# Designing a minibinder against superoxide dismutase

The target is a eukaryotic superoxide dismutase: MMLARAFSPARGLVAARLWWRQKHTLPDLPYDYGALEPTISAEIMQLHHSKHHQTHVNNLNVAEEKLAEAKARGDISTVIALAPALKFNGGGHINHSIFWQNLSPNGGEPEGDLLAAISRDFGSLENMKSQLATQTVAIQGSGWGWLGYNKQKGVLQIATCPNQDPLEATTGLVPLFGIDVWEHAYYLQYKNVRPDYVNAIWKVANWKDITARFNAAK

The starting binder is: QLTPEELERRLEWARIEFKDSVQAAKAQYAGAGDSDDADAEYREEMLEILERYREDVAEALAQ

Computed backbone of the complex, before any changes:
């Protein structure tokens, strides 16, 4: 993009800052709301995407606007005070943007280098799924379970994040596959049986997306 | 008129939205503890969350 090169510093200082600021938008799903039935109901997908993810986008844009204003007036206290809202809504936007791509009605199977890495680091695909399920189900309250890639060690790792904490920014792991266990993600369909949801979600895992993320990170 | 199943689903949704909103407020105000003004803003958000829940329940029961 060439927007920055188009502005004169003297006349466009405020306008350049506003033109450079990108508002976040709700990404479209790569499939219809009903495409993941019966694993994730259309009702859940619609609420999760159009209400919950949209709210993160709206609140992130508001928080970033407040951040820009606080920075422009040199208000370091307000900049610091905005950090929790930026992390929560920024993490929520990042996490859900990954989540929609991590899922597919036609996600395929793991193969090649990814399957080899899963076998090396977990012993088997089944062991990886079992370990991820155990840690994800055990999250107290709201959060995410993740299959991630540790670039420093060159290995796959499982981690959990509370609330909407973004995996990479808070742990250094590159996100490959995330399971959202906030109640809005499963409760209307699975009720209090979080393990059923966590085990079932693999039926709609987008292994093409997971493989692409792995290949880009390794 | 909502069927009993439809009513239960609406009430369940209201409870989920309430719990989500409370958790979101706690996460977004974490580490901001300071003056009486900051505490008042958090309390106002919590009151709005509770009122929204009461409205959702009332709307479901009125169907």
């Amino acid at each position: 993009m060439m927007l920055a090169r188009a502005f004169s510093p003297a006349r466009g200082l405020v306008a350049a800052r506003l033109w450079w600021r990108q508002k976040h938008t709700l990404p479209d799903l790569p499939y219809d709301y009903g495409a993941l039935e019966p694993t994730i109901s259309a009702e859940i997908m619609q609420l999760h995407h159009s209400k919950h993810h949209q709210t993160h986008v709206n609140n992130l844009n508001v928080a970033e606007e407040k951040l820009a204003e606080a920075k422009a007036r040199g208000d370091i206290s307000t900049v610091i005070a905005l950090a929790p809202a930026l992390k929560f809504n920024g993490g929520g936007h990042i996490n859900h943007s990954i989540f929609w791509q991590n899922l597919s009605p036609n996600g395929g199977e793991p193969e090649g280098d990814l399957l080899a890495a899963i076998s090396r680091d977990f012993g088997s695909l089944e062991n990886m799924k079992s370990q991820l399920a155990t840690q994800t189900v055990a999250i107290q309250g709201s959060g995410w379970g993740w299959l991630g890639y540790n670039k420093q060690k060159g290995v796959l790792q499982i981690a959990t994040c509370p609330n909407q904490d973004p995996l990479e920014a808070t742990t250094g792991l590159v996100p490959l596959f995330g399971i959202d266990v906030w109640e809005h993600a499963y409760y209307l369909q699975y009720k209090n049986v979080r393990p059923d949801y966590v085990n079932a979600i693999w039926k709609v895992a987008n292994w093409k997306d997971i493989t692409a993320r792995f290949n880009a990170a390794k | 008129q909502l069927t009993p199943e439809e009513l239960e689903r609406r009430l369940e949704w209201a409870r989920i939205e309430f719990k989500d909103s409370v958790q979101a407020a706690k996460a977004q105000y974490a580490g901001a503890g300071d003056s009486d003004d900051a505490d008042a803003e958090y309390r106002e958000e919590m009151l709005e969350i509770l009122e929204r829940y009461r409205e959702d329940v009332a709307e479901a029961l009125a169907q």

All the complexes here are predicted, and every effect on binding is computed from those models rather than measured.

Trial 1. Binder Ala27, in helix 1, rests against target Phe88. What does A27I do? Result: It scores above the starting design and becomes the reference, the best design so far, on which later swaps are made. Ile27 keeps Phe88 and also reaches target Asn163 and Trp182, probably filling space that a methyl group leaves empty.

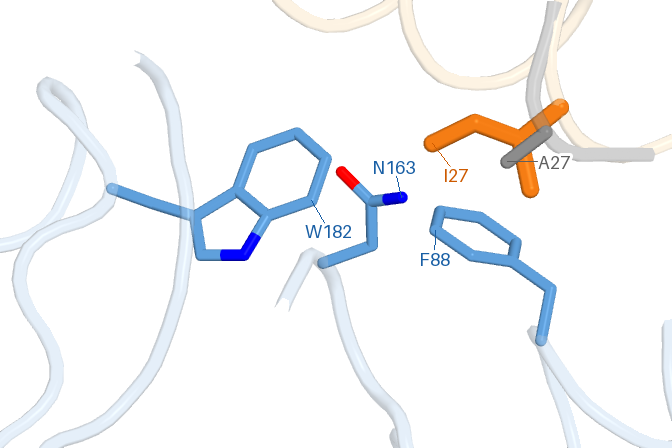
A27I is shown with target Phe88, Asn163 and Trp182, with the old side chain gray, the new one orange and target residues blue. Only one of the repeated predictions is pictured each time, with dashes for its possible hydrogen bonds; only those that persist from model to model count as bonds in the text.

Trial 2. One turn earlier, binder Ala24 also touches target Phe88. How does A24M fare? Result: The swap is expected to hurt, so Ala24 stays. Methionine finds no partner beyond Phe88, and binder Asp20 loses touch with target Trp182. The longer side chain may crowd a close approach between the proteins.

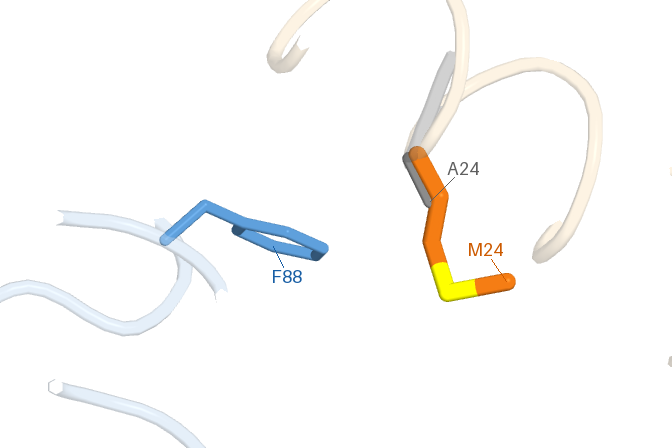
A24M is shown beside target Phe88.

Trial 3. Binder Gly31, in the loop between the helices, only grazes target Pro84. What follows from G31H? Result: The predicted effect is neutral, and the reference is unchanged. The histidine ring lies against Pro84, but this contact at the edge of the site seems to add little.

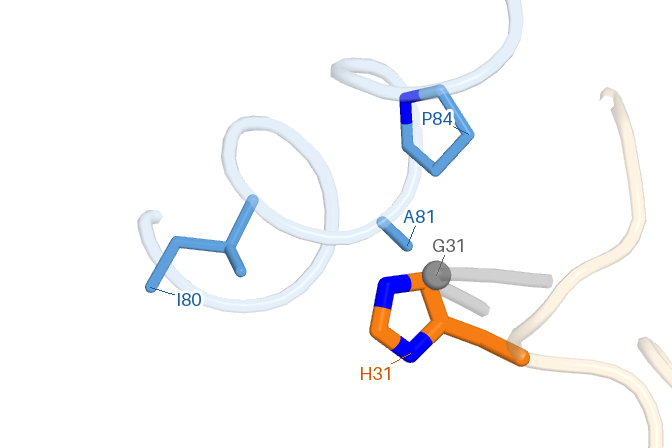
G31H is shown near target Ile80, Ala81 and Pro84, with the old binder laid onto the new pose.

Trial 4. Binder Ile27 sits among target Phe88, Asn163 and Trp182. What happens with the aromatic swap I27Y? Result: It scores far below the reference and is dropped. Tyrosine retains Asn163 but loses both aromatic partners. Its long, rigid, polar-tipped side chain probably cannot fit where isoleucine does.

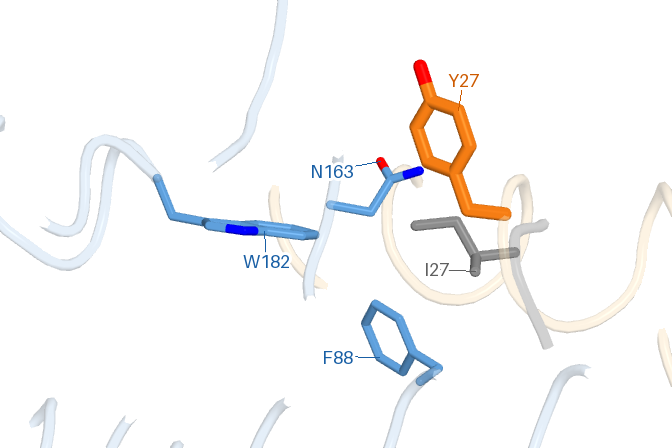
I27Y is shown with target Phe88, Asn163 and Trp182.

Trial 5. And I27V, which trims a carbon from the same binder isoleucine? Result: This is predicted to be harmless but no gain, so Ile27 remains. Valine holds target Phe88 and Asn163 and lets go of Trp182. A branched aliphatic group seems to matter more here than reaching the tryptophan.

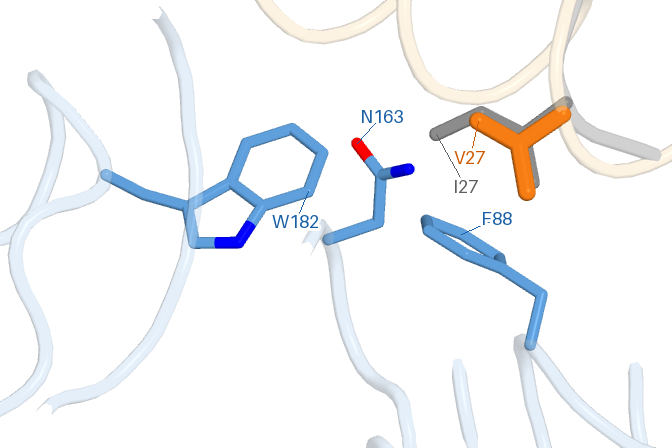
I27V is shown with target Phe88, Asn163 and Trp182.

Trial 6. Binder Ile16, in helix 1, lies against target His184, Tyr187 and Leu188. What is the effect of I16A? Result: The predicted effect is negative, and the swap is set aside. Alanine gives up those partners and merely brushes target Glu183, likely leaving a largely hydrophobic patch uncovered.

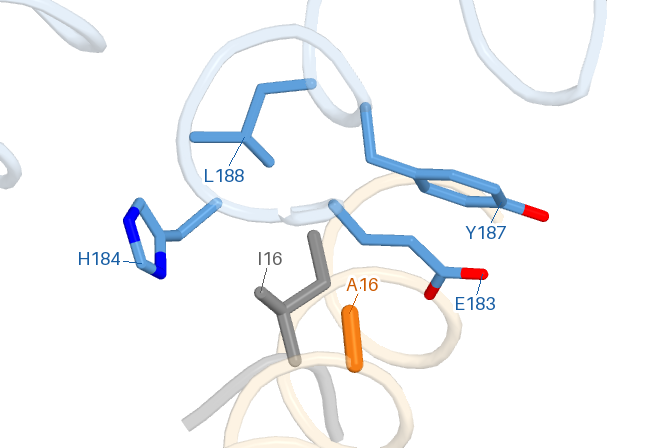
I16A is shown with target Glu183, His184, Tyr187 and Leu188.

Trial 7. What about I16W, which offers the same target patch a much larger side chain? Result: It too scores below the reference, and Ile16 stays. Tryptophan meets target Glu183 and Tyr187 but misses His184 and Leu188. Since shrinking and enlarging both do worse, the patch appears to prefer isoleucine's size and shape.

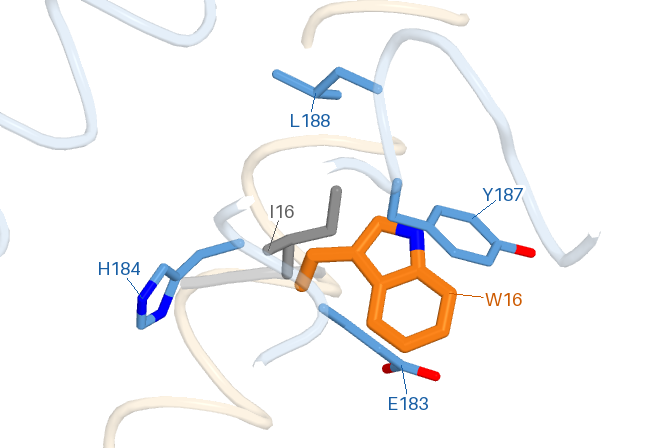
I16W is shown with target Glu183, His184, Tyr187 and Leu188.

Trial 8. Binder Gln23, in helix 1, leans on target Trp182. What does Q23V bring? Result: It is predicted to be harmful and is not kept. The binder adopts a different pose, with Val23 against target Lys87, Pro166 and Ala169. Glutamine's length and polar tip may help hold the original pose, though the rearrangement makes a local explanation uncertain.

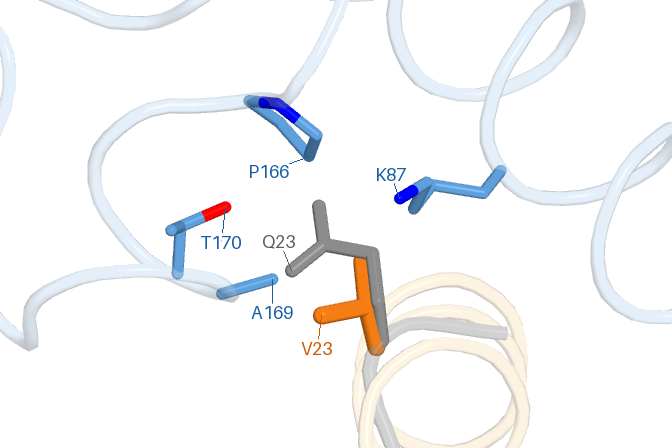
Q23V is shown near target Lys87, Pro166, Ala169 and Thr170, with the old binder laid onto the new pose.

Trial 9. Binder Asp20, in helix 1, contacts target His52 and Trp182 and hydrogen-bonds to His184. How much does D20N, which keeps the shape and removes the charge, matter? Result: The predicted effect is strongly negative, and Asp20 stays. The variant cannot be placed on the target with confidence, so there are no new contacts to interpret. Plausibly this histidine-rich spot needs a carboxylate, a stronger hydrogen-bond acceptor than an amide.

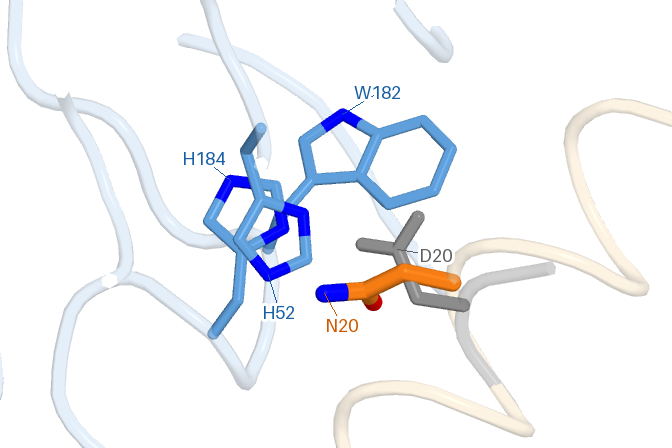
D20N is shown with target His52, Trp182 and His184, with the variant laid onto the earlier design's pose.

Trial 10. In helix 1, binder Arg9 forms a salt bridge with target Glu43, while binder Gln28 touches target Ala85 and Phe88 and hydrogen-bonds to Asn89. What do R9F and Q28S do together? Result: The pair scores far below the reference and is discarded. Phe9 contacts target Glu43, Leu47 and Leu188 but cannot make a salt bridge, and Ser28 keeps only Ala85. The lost polar bonds may be the cost, but neither swap can be singled out.

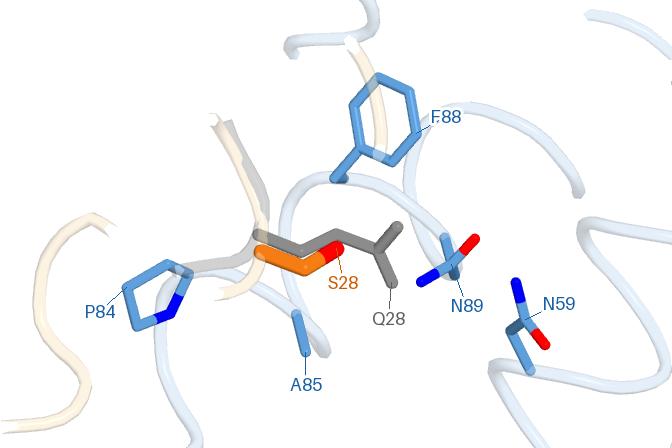
Q28S is shown with target Asn59, Pro84, Ala85, Phe88 and Asn89.

Trial 11. Binder Ala38, in helix 2, has no lasting contact with the target. What comes of A38L? Result: The swap is expected to help, and it joins the reference. Leucine reaches target Ala81 and Leu82, and a backbone hydrogen bond appears between binder Gln28 and target Ala85. Covering this nonpolar surface probably gives helix 2 a foothold and steadies that end of the binder.

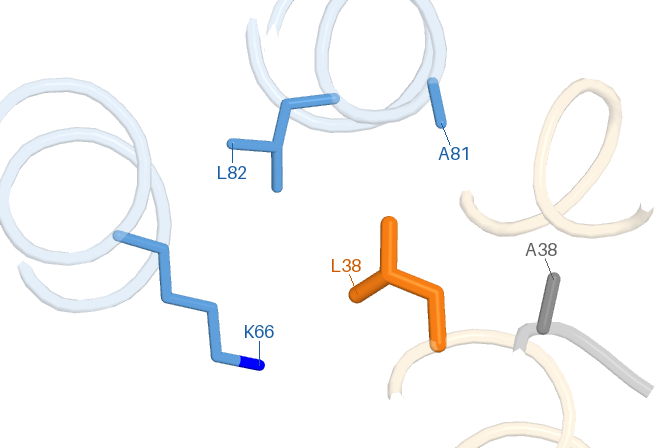
A38L is shown with target Lys66, Ala81 and Leu82.

Trial 12. Binder Ala32, in the loop, makes only glancing contact with target Ala81. How does A32Y compare? Result: It is expected to hurt, so Ala32 remains. Tyrosine settles on Ala81, but binder Leu38 loses Ala81 and Leu82, and the backbone bond from Gln28 disappears. The ring seems to compete with the leucine for the same surface.

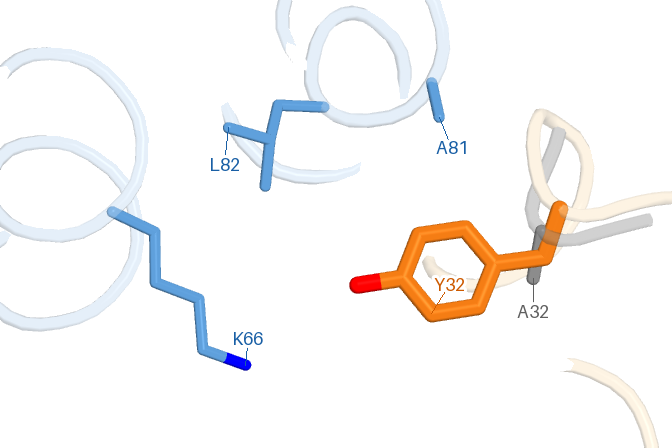
A32Y is shown with target Lys66, Ala81 and Leu82.

Trial 13. With Leu38 in place, binder Asp20 still meets target His52, Trp182 and His184. What does D20N do in this setting? Result: Again it scores far below the reference and is dropped, with no reliable placement on the target. The added hydrophobic contact apparently cannot make up for the missing charge.

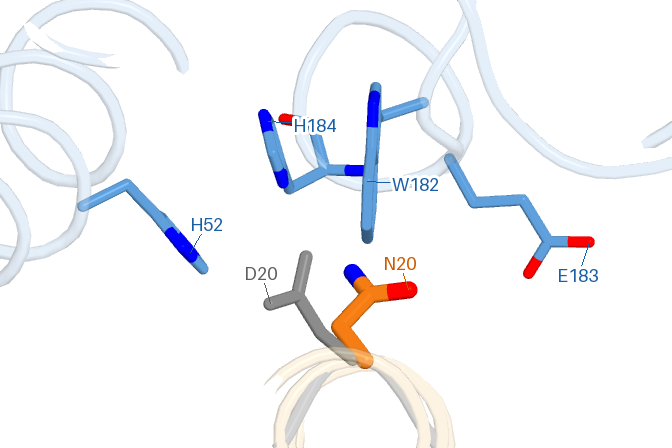
D20N is shown with target His52, Trp182, Glu183 and His184, with the variant laid onto the earlier design's pose.

Trial 14. Binder Ile27 contacts target Phe88, Asn163 and Trp182, and binder Gln28 engages target Ala85, Phe88 and Asn89. What happens when I27L is paired with Q28S? Result: The pair scores about level with the reference and is not adopted. Leucine keeps isoleucine's partners, while serine loses Phe88 but preserves the hydrogen bonds to Ala85 and Asn89. That serine is tolerated here casts suspicion on R9F in trial 10, although the backgrounds differ.

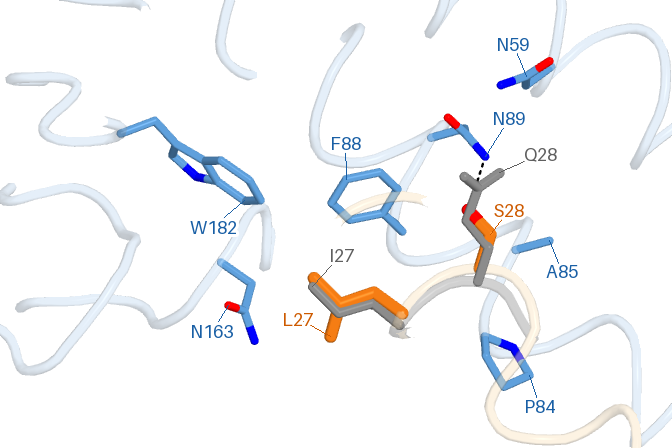
I27L and Q28S are shown with target Asn59, Pro84, Ala85, Phe88, Asn89, Asn163 and Trp182.

Trial 15. Binder Trp13, in helix 1, lies against target Leu47 and Leu188 and hydrogen-bonds to Glu43, while Ser35, in the binder's loop, just skims target Thr78 and Ala81. What do W13F and S35N do together? Result: The predicted effect is positive, and both enter the reference. Phe13 keeps the leucines while giving up Glu43, and Asn35 hydrogen-bonds to Thr78. The smaller ring may fit better, or the new bond may secure the loop, but the credit cannot be divided.

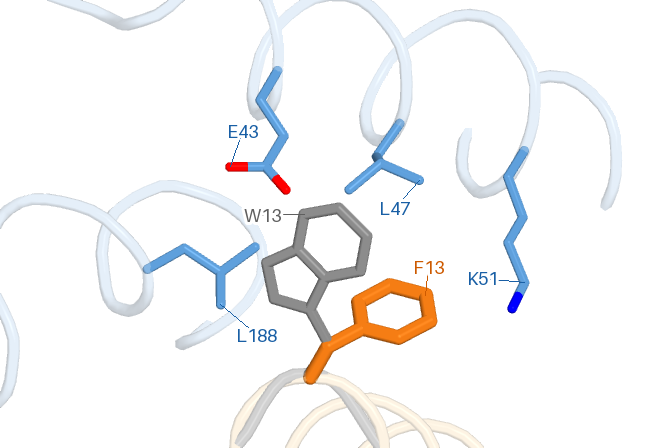
W13F is shown with target Glu43, Leu47, Lys51 and Leu188.

Trial 16. Binder Asp36, in helix 2, has no consistent partner on the target. What does D36E change? Result: It is predicted to make little difference, and Asp36 stays. Glutamate carries the same charge and, though longer, finds no stable partner either.

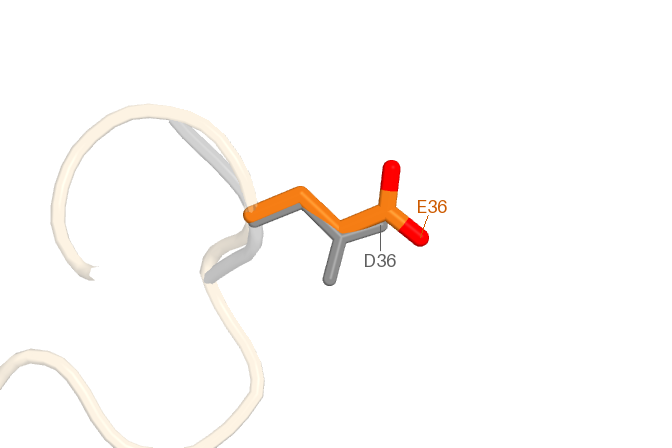
D36E is shown with no target residue close enough to draw.

Trial 17. Binder Phe18 belongs to helix 1 but makes no regular contact with the target. What is the effect of F18Y? Result: The variant scores about the same, and the reference stands. Tyrosine also stays clear of the target, so its hydroxyl probably has nothing to add to the interface.

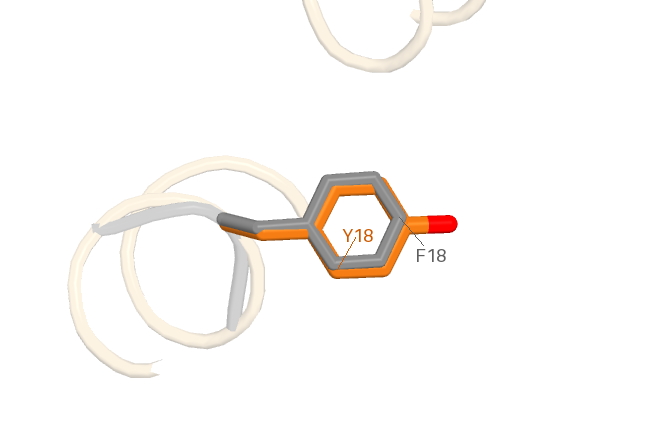
F18Y is shown with no target residue close enough to draw.

The best design overall comes from trial 15 and carries W13F, A27I, S35N and A38L. It scores far above the start, and its interface is predicted with confidence.

Its sequence is: QLTPEELERRLEFARIEFKDSVQAAKIQYAGAGDNDDLDAEYREEMLEILERYREDVAEALAQ

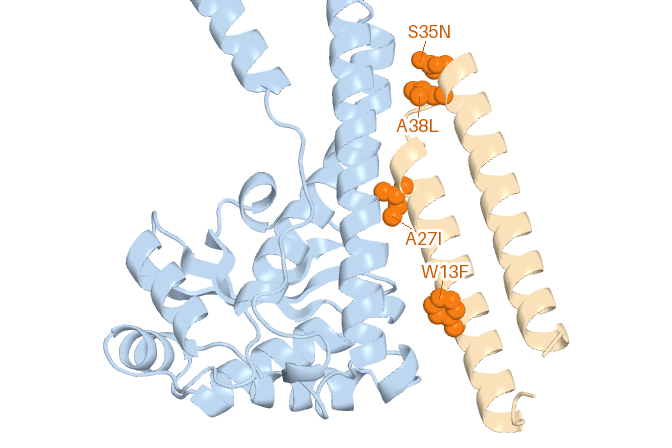
The whole final complex is shown with the target pale blue, the binder pale orange and the side chains that differ from the start as orange spheres.

What, then, does this target want from a binder? The predictions favor a helix with a carboxylate at position 20, facing target His52, Trp182 and His184, flanked by well-fitted hydrophobic side chains. Binder position 16 suits isoleucine against target Tyr187 and Leu188, and position 27 suits isoleucine, valine or probably leucine against Phe88. Alanine at 24 and glutamine at 23 are best left in place. Beyond that helix, leucine at 38 covers target Ala81 and Leu82.

The models also favor, as a pair, phenylalanine at 13 against target Leu47 and Leu188 and asparagine at 35 bonded to Thr78. Position 28 carries a polar side chain that reaches target Asn89. Binder Arg9, Glu12, Glu17, Lys19 and Glu41 form salt bridges with target Glu43, Lys191, Lys51, Glu183 and Lys66, respectively, though none is tested alone.

The changes predicted to weaken binding most are neutralizing Asp20, placing tyrosine at 27, and combining R9F with Q28S. Also best avoided are added bulk at 16, 24 or 32, a side chain as small as alanine at 16, and valine at 23.